Mutating a minibinder against a Sphingomonas head-tail connector protein

Target, the Sphingomonas head-tail connector protein: MTELVALSDIKNDLGLDPGATDQDARIKRLIKAARRSVEKRIGYSVVGDEPTIPVDDIDVVRQAICLIVATWFALPEGVSVDGRAGSAELPLGVSWLLDPVAKWAED

Starting binder: STEKEKRKERLQKIKIPVRVIILYLKFLQEVILHLIRKIEEEGGGGEEAIKILEEIYEILEELAEELEEVVEEIEKEMAQ

Predicted starting complex, target first:
């Protein structure tokens, strides 16, 4: 299963050394958590052989995942992303901005 | 050496929040492009709304460019 957002994309976005691997495991967990949170919010899947997200919406969702991961990565140590943090984990305003691409939205 | 490494680590901690802000601006730009496509798909009308959205898009791009210059300055400091 290949994530929509790659580890290398996040490291580039954050300006991290591509050869420094000490945060790789953490970033991979954040990518998975962010993708699951976004999928829950919008009601579409974005990974797998047959993702259900409309093709025209992929760019918004990709950028949202990148932003969410970067925001969580910047948090001080001691703040964690866990399974109960789905709706509370999204940065302020991101969930509202995803409404136009949500399955249940009028637009 | 060790002081140089500690300074580099401190500058990295400042750089990351600035990069997060840049990503926020880019996310807003993607939302704007999506809204423009939706208005165009509805057929007819909406030219004024599209103009306003394009103006906002350009403002966000200018802000992102300014913040990227800040990141470049920070990276220059990190290399010293």
């Amino acid at each position: 299963m290949t994530e929509l957002v790659a580890l290398s994309d996040i490291k580039n976005d954050l300006g991290l050394d591509p050869g420094a691997t000490d945060q790789d495991a953490r970033i991979k967990r954040l990518i998975k958590a962010a993708r699951r949170s976004v999928e829950k919010r919008i009601g579409y899947s974005v990974v797998g052989d047959e993702p259900t997200i409309p093709v025209d919406d992929i760019d918004v969702v990709r950028q949202a995942i990148c932003l969410i991961v970067a925001t969580w990565f910047a948090l001080p140590e001691g703040v964690s992303v866990d399974g109960r943090a789905g709706s509370a984990e999204l940065p302020l305003g991101v969930s509202w901005l995803l409404d136009p691409v949500a399955k249940w939205a009028e637009d | 050496s060790t002081e140089k490494e500690k300074r580099k680590e401190r500058l990295q901690k400042i750089k990351i929040p600035v990069r997060v802000i840049i990503l926020y601006l880019k996310f807003l730009q993607e939302v704007i492009l999506h809204l423009i496509r939706k208005i165009e798909e509805e057929g007819g009308g909406g030219e004024e709304a599209i103009k306003i959205l394009e103006e906002i898009y350009e403002i966000l791009e200018e802000l992102a460019e300014e913040l990227e210059e800040v990141v470049e300055e920070i990276e220059k400091e990190m290399a010293q």

All structures and binding effects described here are computed predictions, not measurements.

Problem 1. Is the F27L/E41K variant predicted to bind better than the starting design?

Solution. Yes, it is predicted better, and becomes the working design. On the binder's first helix, Leu27 keeps phenylalanine's contacts with target Gln63, Ala64, Leu67 and Leu97 but gives up Val94 and Leu98. Binder Lys41 forms a salt bridge with target Asp56, where glutamate faced a like charge. Relieving that repulsion plausibly helps, though neither mutation is tested alone.

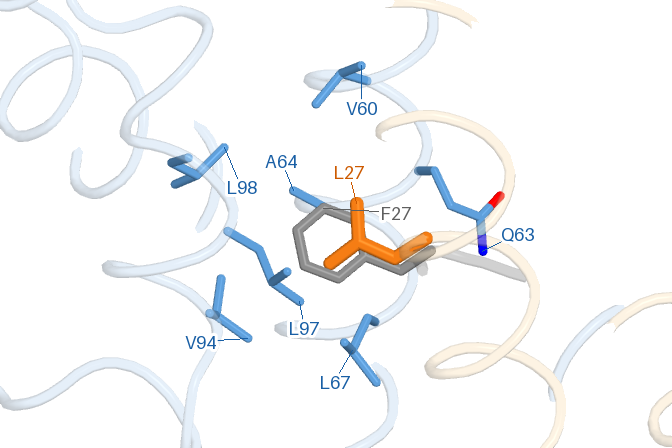
F27L near target Gln63, Ala64, Leu67 and Leu97, with the old side chain gray, the new one orange and target residues blue. Dashes in these pictures mark polar contacts in a single prediction; only those that persist from model to model count as bonds in the text.

Problem 2. Explain whether L23V/E30M/R37Q gains or loses predicted affinity compared with the working design.

Solution. It loses a great deal of predicted affinity. No reliable bound structure emerges, so the new contacts are unknown. Valine may be too short to replace binder Leu23 against target Asp13 and Leu67, but two other positions also change.

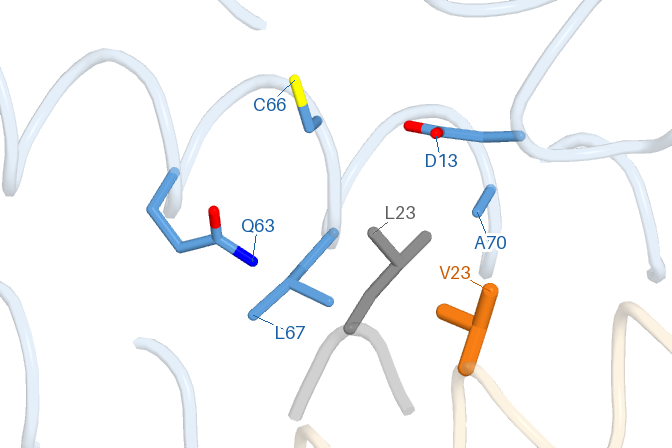
L23V near target Asp13, Gln63 and Leu67.

Problem 3. Where does L27Y/E30L stand relative to the working design in predicted binding?

Solution. Far behind. Binder Tyr27 keeps leucine's contacts and adds target Val94, but binder Leu30 touches only Gln63, where glutamate also met Asp59 and Val60. Binder Leu23 and Lys26 lose contacts too, suggesting that the helix sits less snugly.

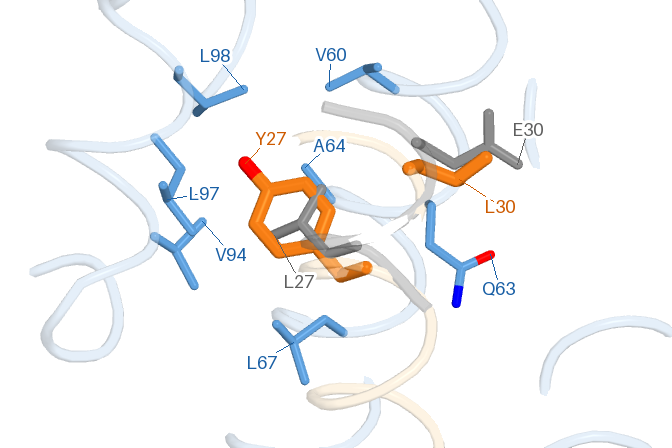
L27Y/E30L near target Val60, Gln63, Val94 and Leu97.

Problem 4. Does E3P/V20I/L35K improve the binder's predicted affinity?

Solution. Yes, predicted affinity improves, and all three mutations join the working design. Binder Ile20 rests on target Ala70 as valine did, positions 3 and 35 have no lasting contact before or after, and binder Leu27 loses target Leu67. These contacts do not explain the gain.

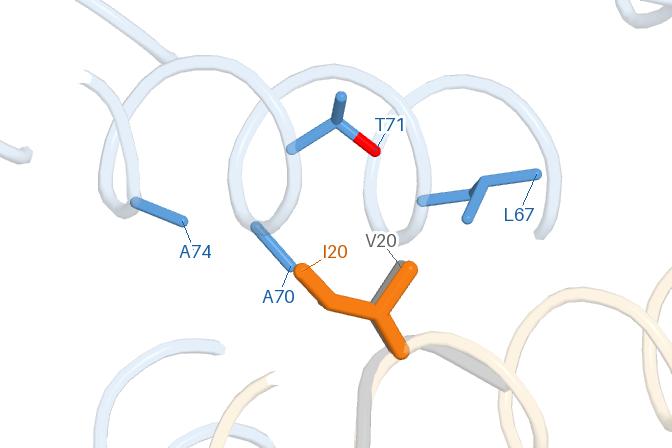
V20I near target Leu67, Ala70 and Thr71.

Problem 5. What happens to predicted affinity when L27N/H34Y/R37Y is introduced?

Solution. It falls sharply, and the complex cannot be modelled with confidence. Binder Leu27, which lay against target Ala64 and Leu97, turns polar. Tyrosines replace binder His34 and Arg37, which hydrogen-bonded to target Asp57 and the Asp56 backbone, respectively. Any of these could be responsible.

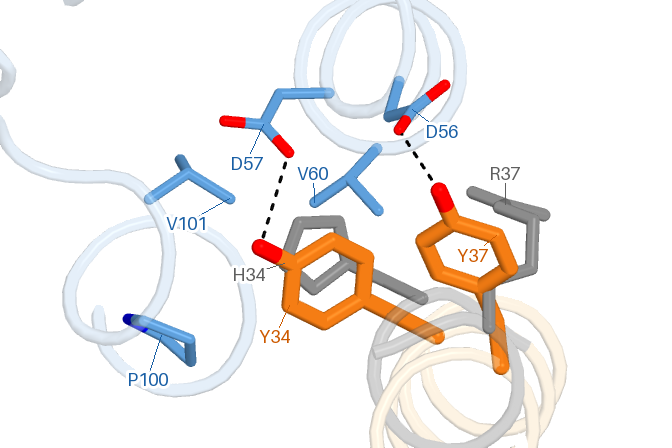
H34Y/R37Y near target Asp56, Asp57, Val60 and Pro100.

Problem 6. Is R19M/L23S/R37K predicted to bind better than the working design?

Solution. No, it is predicted worse. Binder Met19 keeps target Leu14 but loses Gly15, and the small Ser23 no longer reaches target Asp13. Binder Lys37 trades a hydrogen bond to the target's Asp56 backbone for a salt bridge with that residue, which apparently cannot offset the losses.

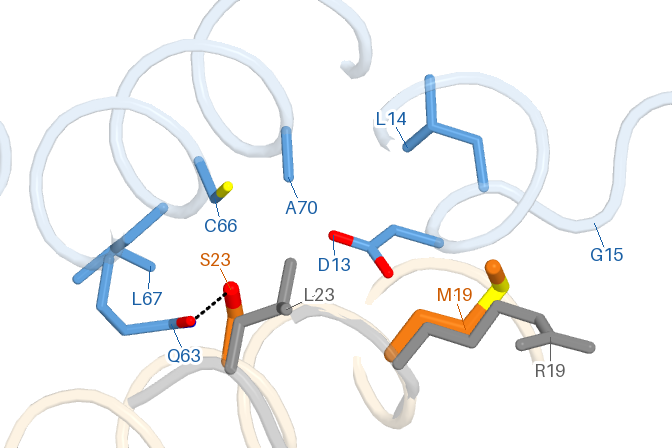
R19M/L23S near target Asp13, Leu14, Gly15 and Leu67.

Problem 7. Explain whether L23W/R37Y/K41N gains or loses predicted affinity.

Solution. It loses heavily in the prediction, with no dependable binding arrangement. The binder gives up both positive side chains facing target Asp56, and tryptophan may crowd the space Leu23 filled beside target Asp13 and Leu67.

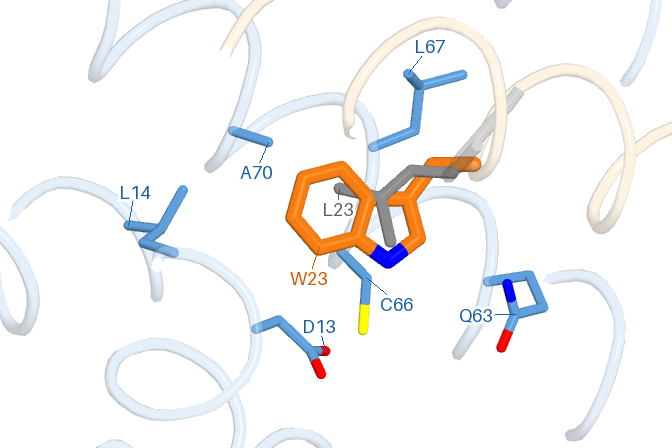
L23W near target Asp13, Gln63 and Leu67.

Problem 8. Where does R19Y/E30K stand relative to the working design in predicted binding?

Solution. Behind it. Binder Lys30 keeps glutamate's contacts while removing the like charge beside target Asp59, and binder Arg37 gains a salt bridge to Asp59. However, binder Tyr19 touches target Asp13 instead of Leu14 and Gly15, and binder Leu23 loses Asp13 and its backbone hydrogen bond to Gln63. These losses may outweigh the better charge pairing.

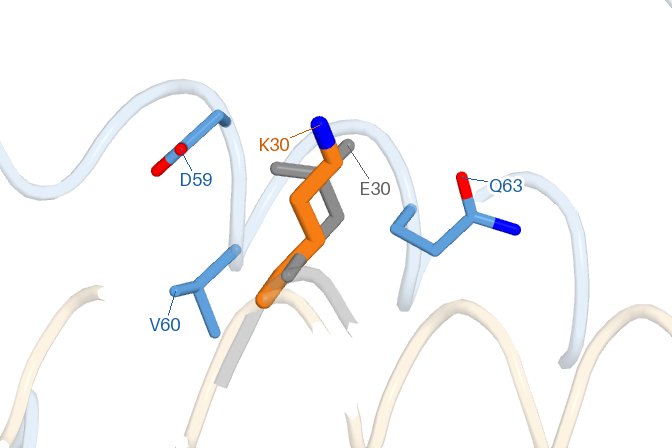
E30K near target Asp59, Val60 and Gln63.

Problem 9. Does E30N/H34N improve the binder's predicted affinity?

Solution. No, predicted affinity drops steeply. Binder Asn34 preserves the hydrogen bond to target Asp57 but loses histidine's packing against Pro100 and Val101, while binder Asn30 falls short of target Gln63. The hydrogen bond seems insufficient without the surrounding packing.

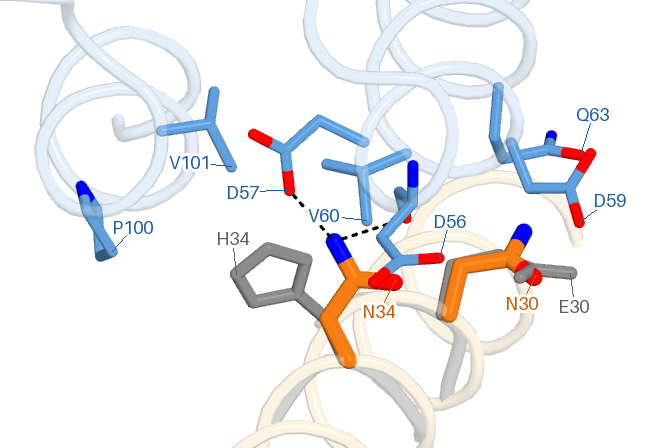
E30N/H34N near target Asp57, Gln63, Pro100 and Val101.

Problem 10. What happens to predicted affinity when L27I/E30A is introduced?

Solution. It falls a long way. Binder Ile27 touches the same target residues as leucine, while Ala30 loses target Asp59. Binder Leu23 and Lys26 also lose interactions with target Gln63. Isoleucine's branching near the backbone or alanine's small size may unsettle the fit.

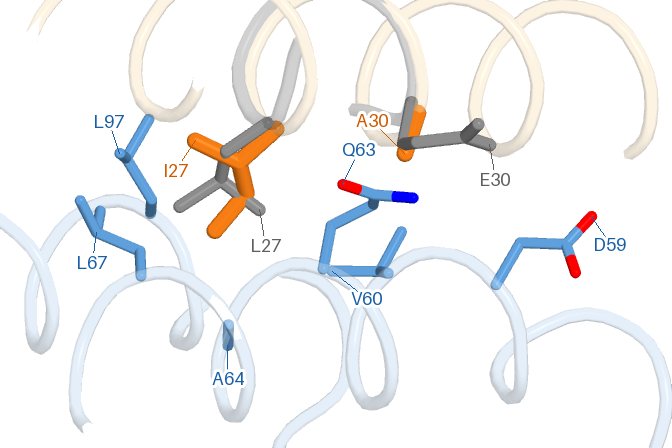
L27I/E30A near target Asp59, Gln63, Ala64 and Leu97.

Problem 11. Is K26H/L27H predicted to bind better than the working design?

Solution. No, it is predicted much worse. Binder His26 only grazes target Gln63, against which lysine rested. Binder His27 adds contact with target Val60 and hydrogen bonds to the backbone of Ala64 and Leu97. Burying a polar ring in this largely hydrophobic patch may cost more than those bonds return.

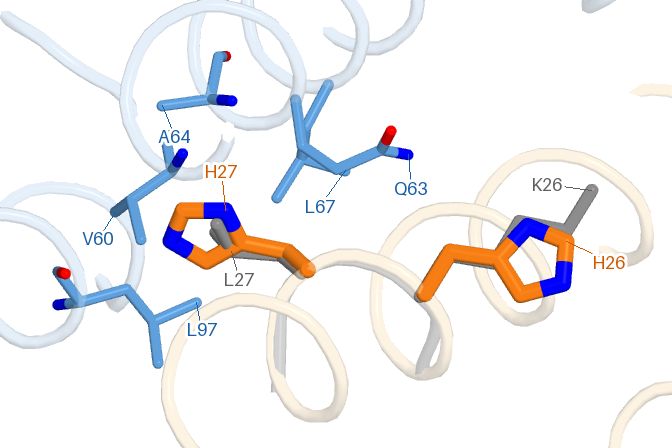
K26H/L27H near target Val60, Gln63, Ala64 and Leu97.

Problem 12. Explain whether R19K/L27D gains or loses predicted affinity.

Solution. It suffers a large predicted loss, and its placement on the target is uncertain. Binder Asp27 would bring a charge against target Ala64 and Leu97, a likely penalty. Replacing binder Arg19, which lay along target Leu14 and Gly15, may also contribute.

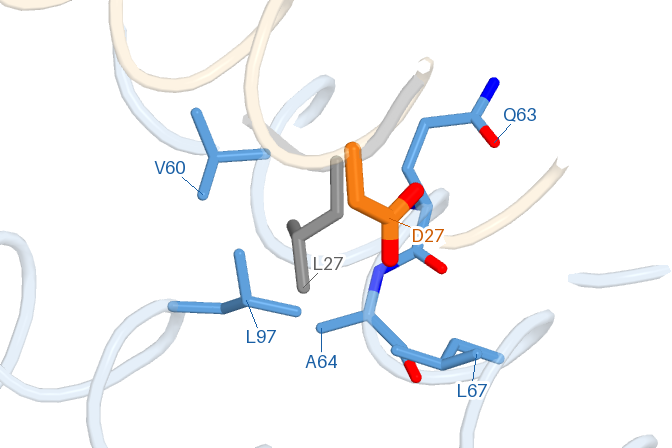
L27D near target Gln63, Ala64 and Leu97.

Problem 13. Where does L27I/E30A/R37I stand relative to the working design in predicted binding?

Solution. Far behind, as L27I/E30A was in trial 10. With R37I added, the complex no longer has a trustworthy structure either. This suggests that binder Arg37, hydrogen-bonded to the backbone of target Asp56, helps position the helix.

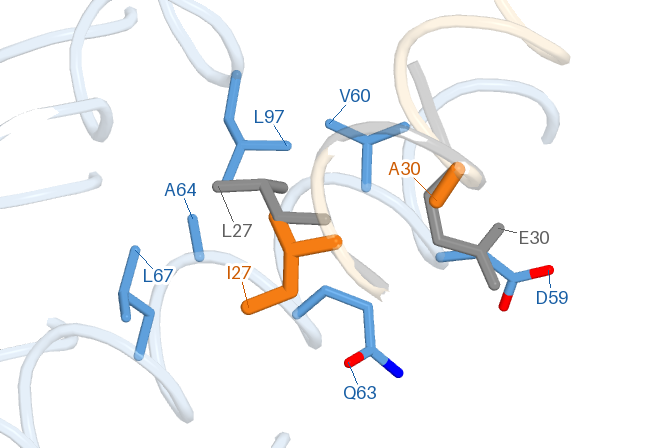
L27I/E30A near target Asp59, Val60, Gln63 and Leu97.

Problem 14. Does L27F/L28K improve the binder's predicted affinity?

Solution. No, predicted affinity drops. The restored binder Phe27 adds target Val60 and Leu67, but Lys28 hardly reaches target Leu97, which leucine packed against. Binder Leu23 also loses target Leu67 and its bond to Gln63. The larger ring, the thinner cover on Leu97, or both may be the cause.

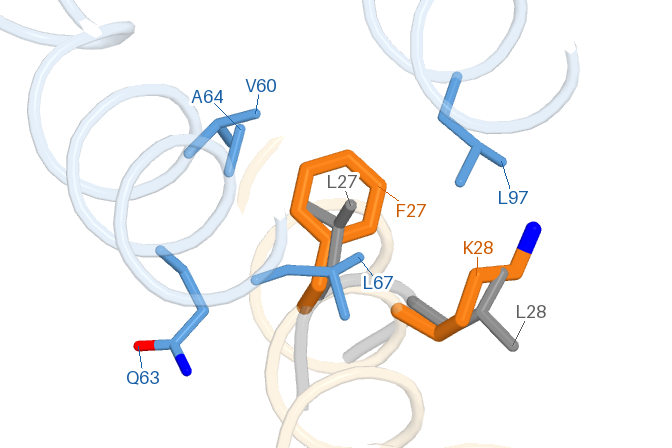
L27F/L28K near target Val60, Leu67 and Leu97.

Problem 15. What happens to predicted affinity when R19N/E30F is introduced?

Solution. It falls greatly, and no convincing complex is obtained. Asparagine may be too short to follow binder Arg19 along target Leu14 and Gly15, and a rigid ring at binder position 30 may fit poorly among target Asp59, Val60 and Gln63.

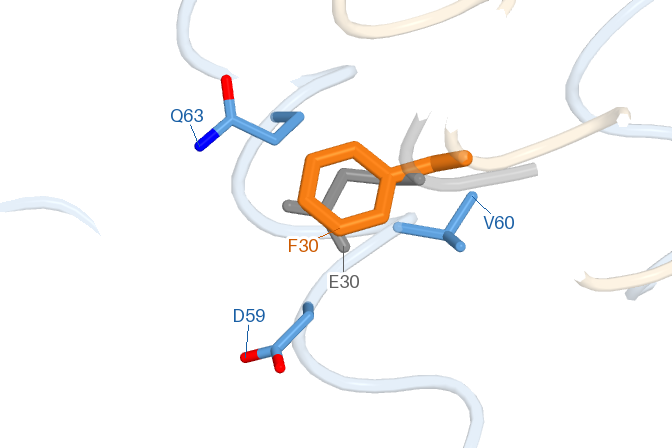
E30F near target Asp59, Val60 and Gln63.

Problem 16. Is L23Y/K26E predicted to bind better than the working design?

Solution. No, it is predicted worse. Binder Tyr23 hydrogen-bonds to target Asp13 and adds Cys66 and Ala70, while binder Glu26 hydrogen-bonds to target Gln63. Yet position 23 loses its backbone bond to Gln63, and binder Arg19 leaves target Leu14 and Gly15. The new contacts may come at the expense of more useful ones.

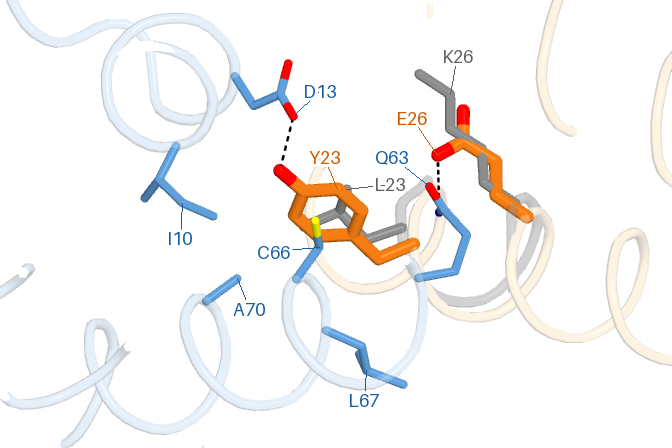
L23Y/K26E near target Asp13, Gln63, Cys66 and Ala70.

Problem 17. Explain whether P17G/E40K gains or loses predicted affinity.

Solution. It gains predicted affinity and becomes the working design. Neither binder position holds a stable contact before or after, and binder Tyr24 loses target Val94, so contacts offer no explanation. Removing a proline may ease the first helix, and lysine may suit the target's acidic patch from a distance, but both ideas are conjecture.

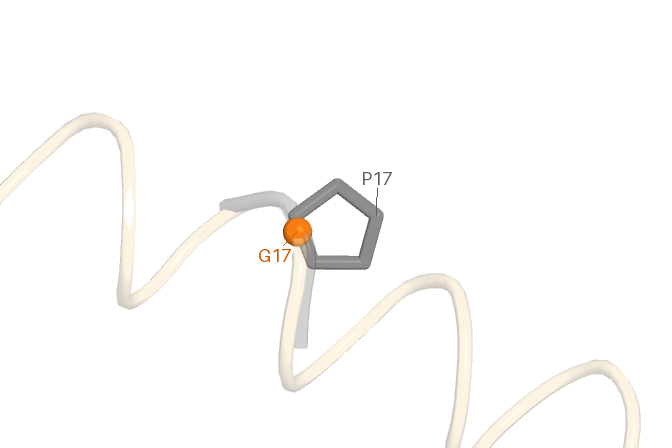
P17G, with no target residue close enough to be drawn.

Problem 18. Where does I16F/L27N stand relative to the working design in predicted binding?

Solution. Far behind. Binder Phe16 settles against target Phe73 and Ala74, which isoleucine only brushed, and Asn27 keeps leucine's contacts while hydrogen-bonding to the backbone of target Ala64. However, binder Leu23 and Tyr24 lose their hydrogen bonds to target Gln63 and Leu92, respectively. A polar group at position 27 again seems a likely liability.

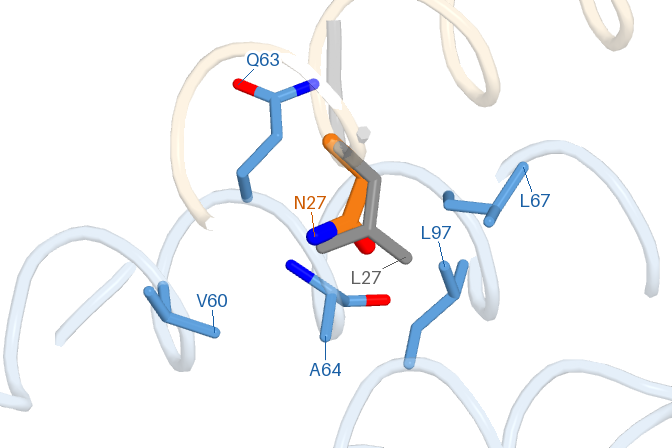
L27N near target Gln63, Ala64 and Leu97.

The best design overall is that of trial 17, carrying E3P/P17G/V20I/F27L/L35K/E40K/E41K. It is predicted to bind far better than the starting design, with a confidently modelled interface.

Final binder: STPKEKRKERLQKIKIGVRIIILYLKLLQEVILHKIRKIKKEGGGGEEAIKILEEIYEILEELAEELEEVVEEIEKEMAQ

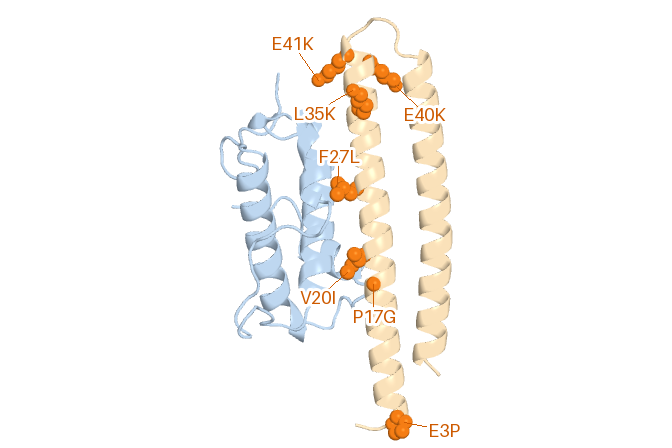
The final complex, with the target pale blue, the binder pale orange and side chains that differ from the start as orange spheres.

The predictions favor one helix with a hydrophobic middle and polar contacts toward its ends, though every trial combines mutations, so single-position preferences are inferences. In the middle, they favor binder Leu23 against target Asp13 and Leu67, Leu27 against Gln63, Ala64 and Leu97, and Leu28 against Leu97. Binder Ile20 covers target Ala70 and Thr71, Val31 meets Val60, and Tyr24 lies on Leu67 while hydrogen-bonding to the Leu92 backbone.

Toward one end, they favor the long binder Arg19 along target Asp13, Leu14 and Gly15. Toward the other, they favor binder His34, which combines a hydrogen bond to target Asp57 with packing on Val60 and Val101, and the positive Arg37 and Lys41 facing target Asp56. Binder Lys26 and Glu30 flank target Gln63, and every variant replacing Glu30 is predicted worse despite its like charge beside target Asp59.

The predictions disfavor polar or charged side chains at binder position 27, smaller or aromatic ones at 23, shorter ones at 30 and 34, and loss of positive charge near target Asp56. Extra contacts alone are a poor guide, since several variants gain hydrogen bonds or salt bridges and are still predicted to bind less well.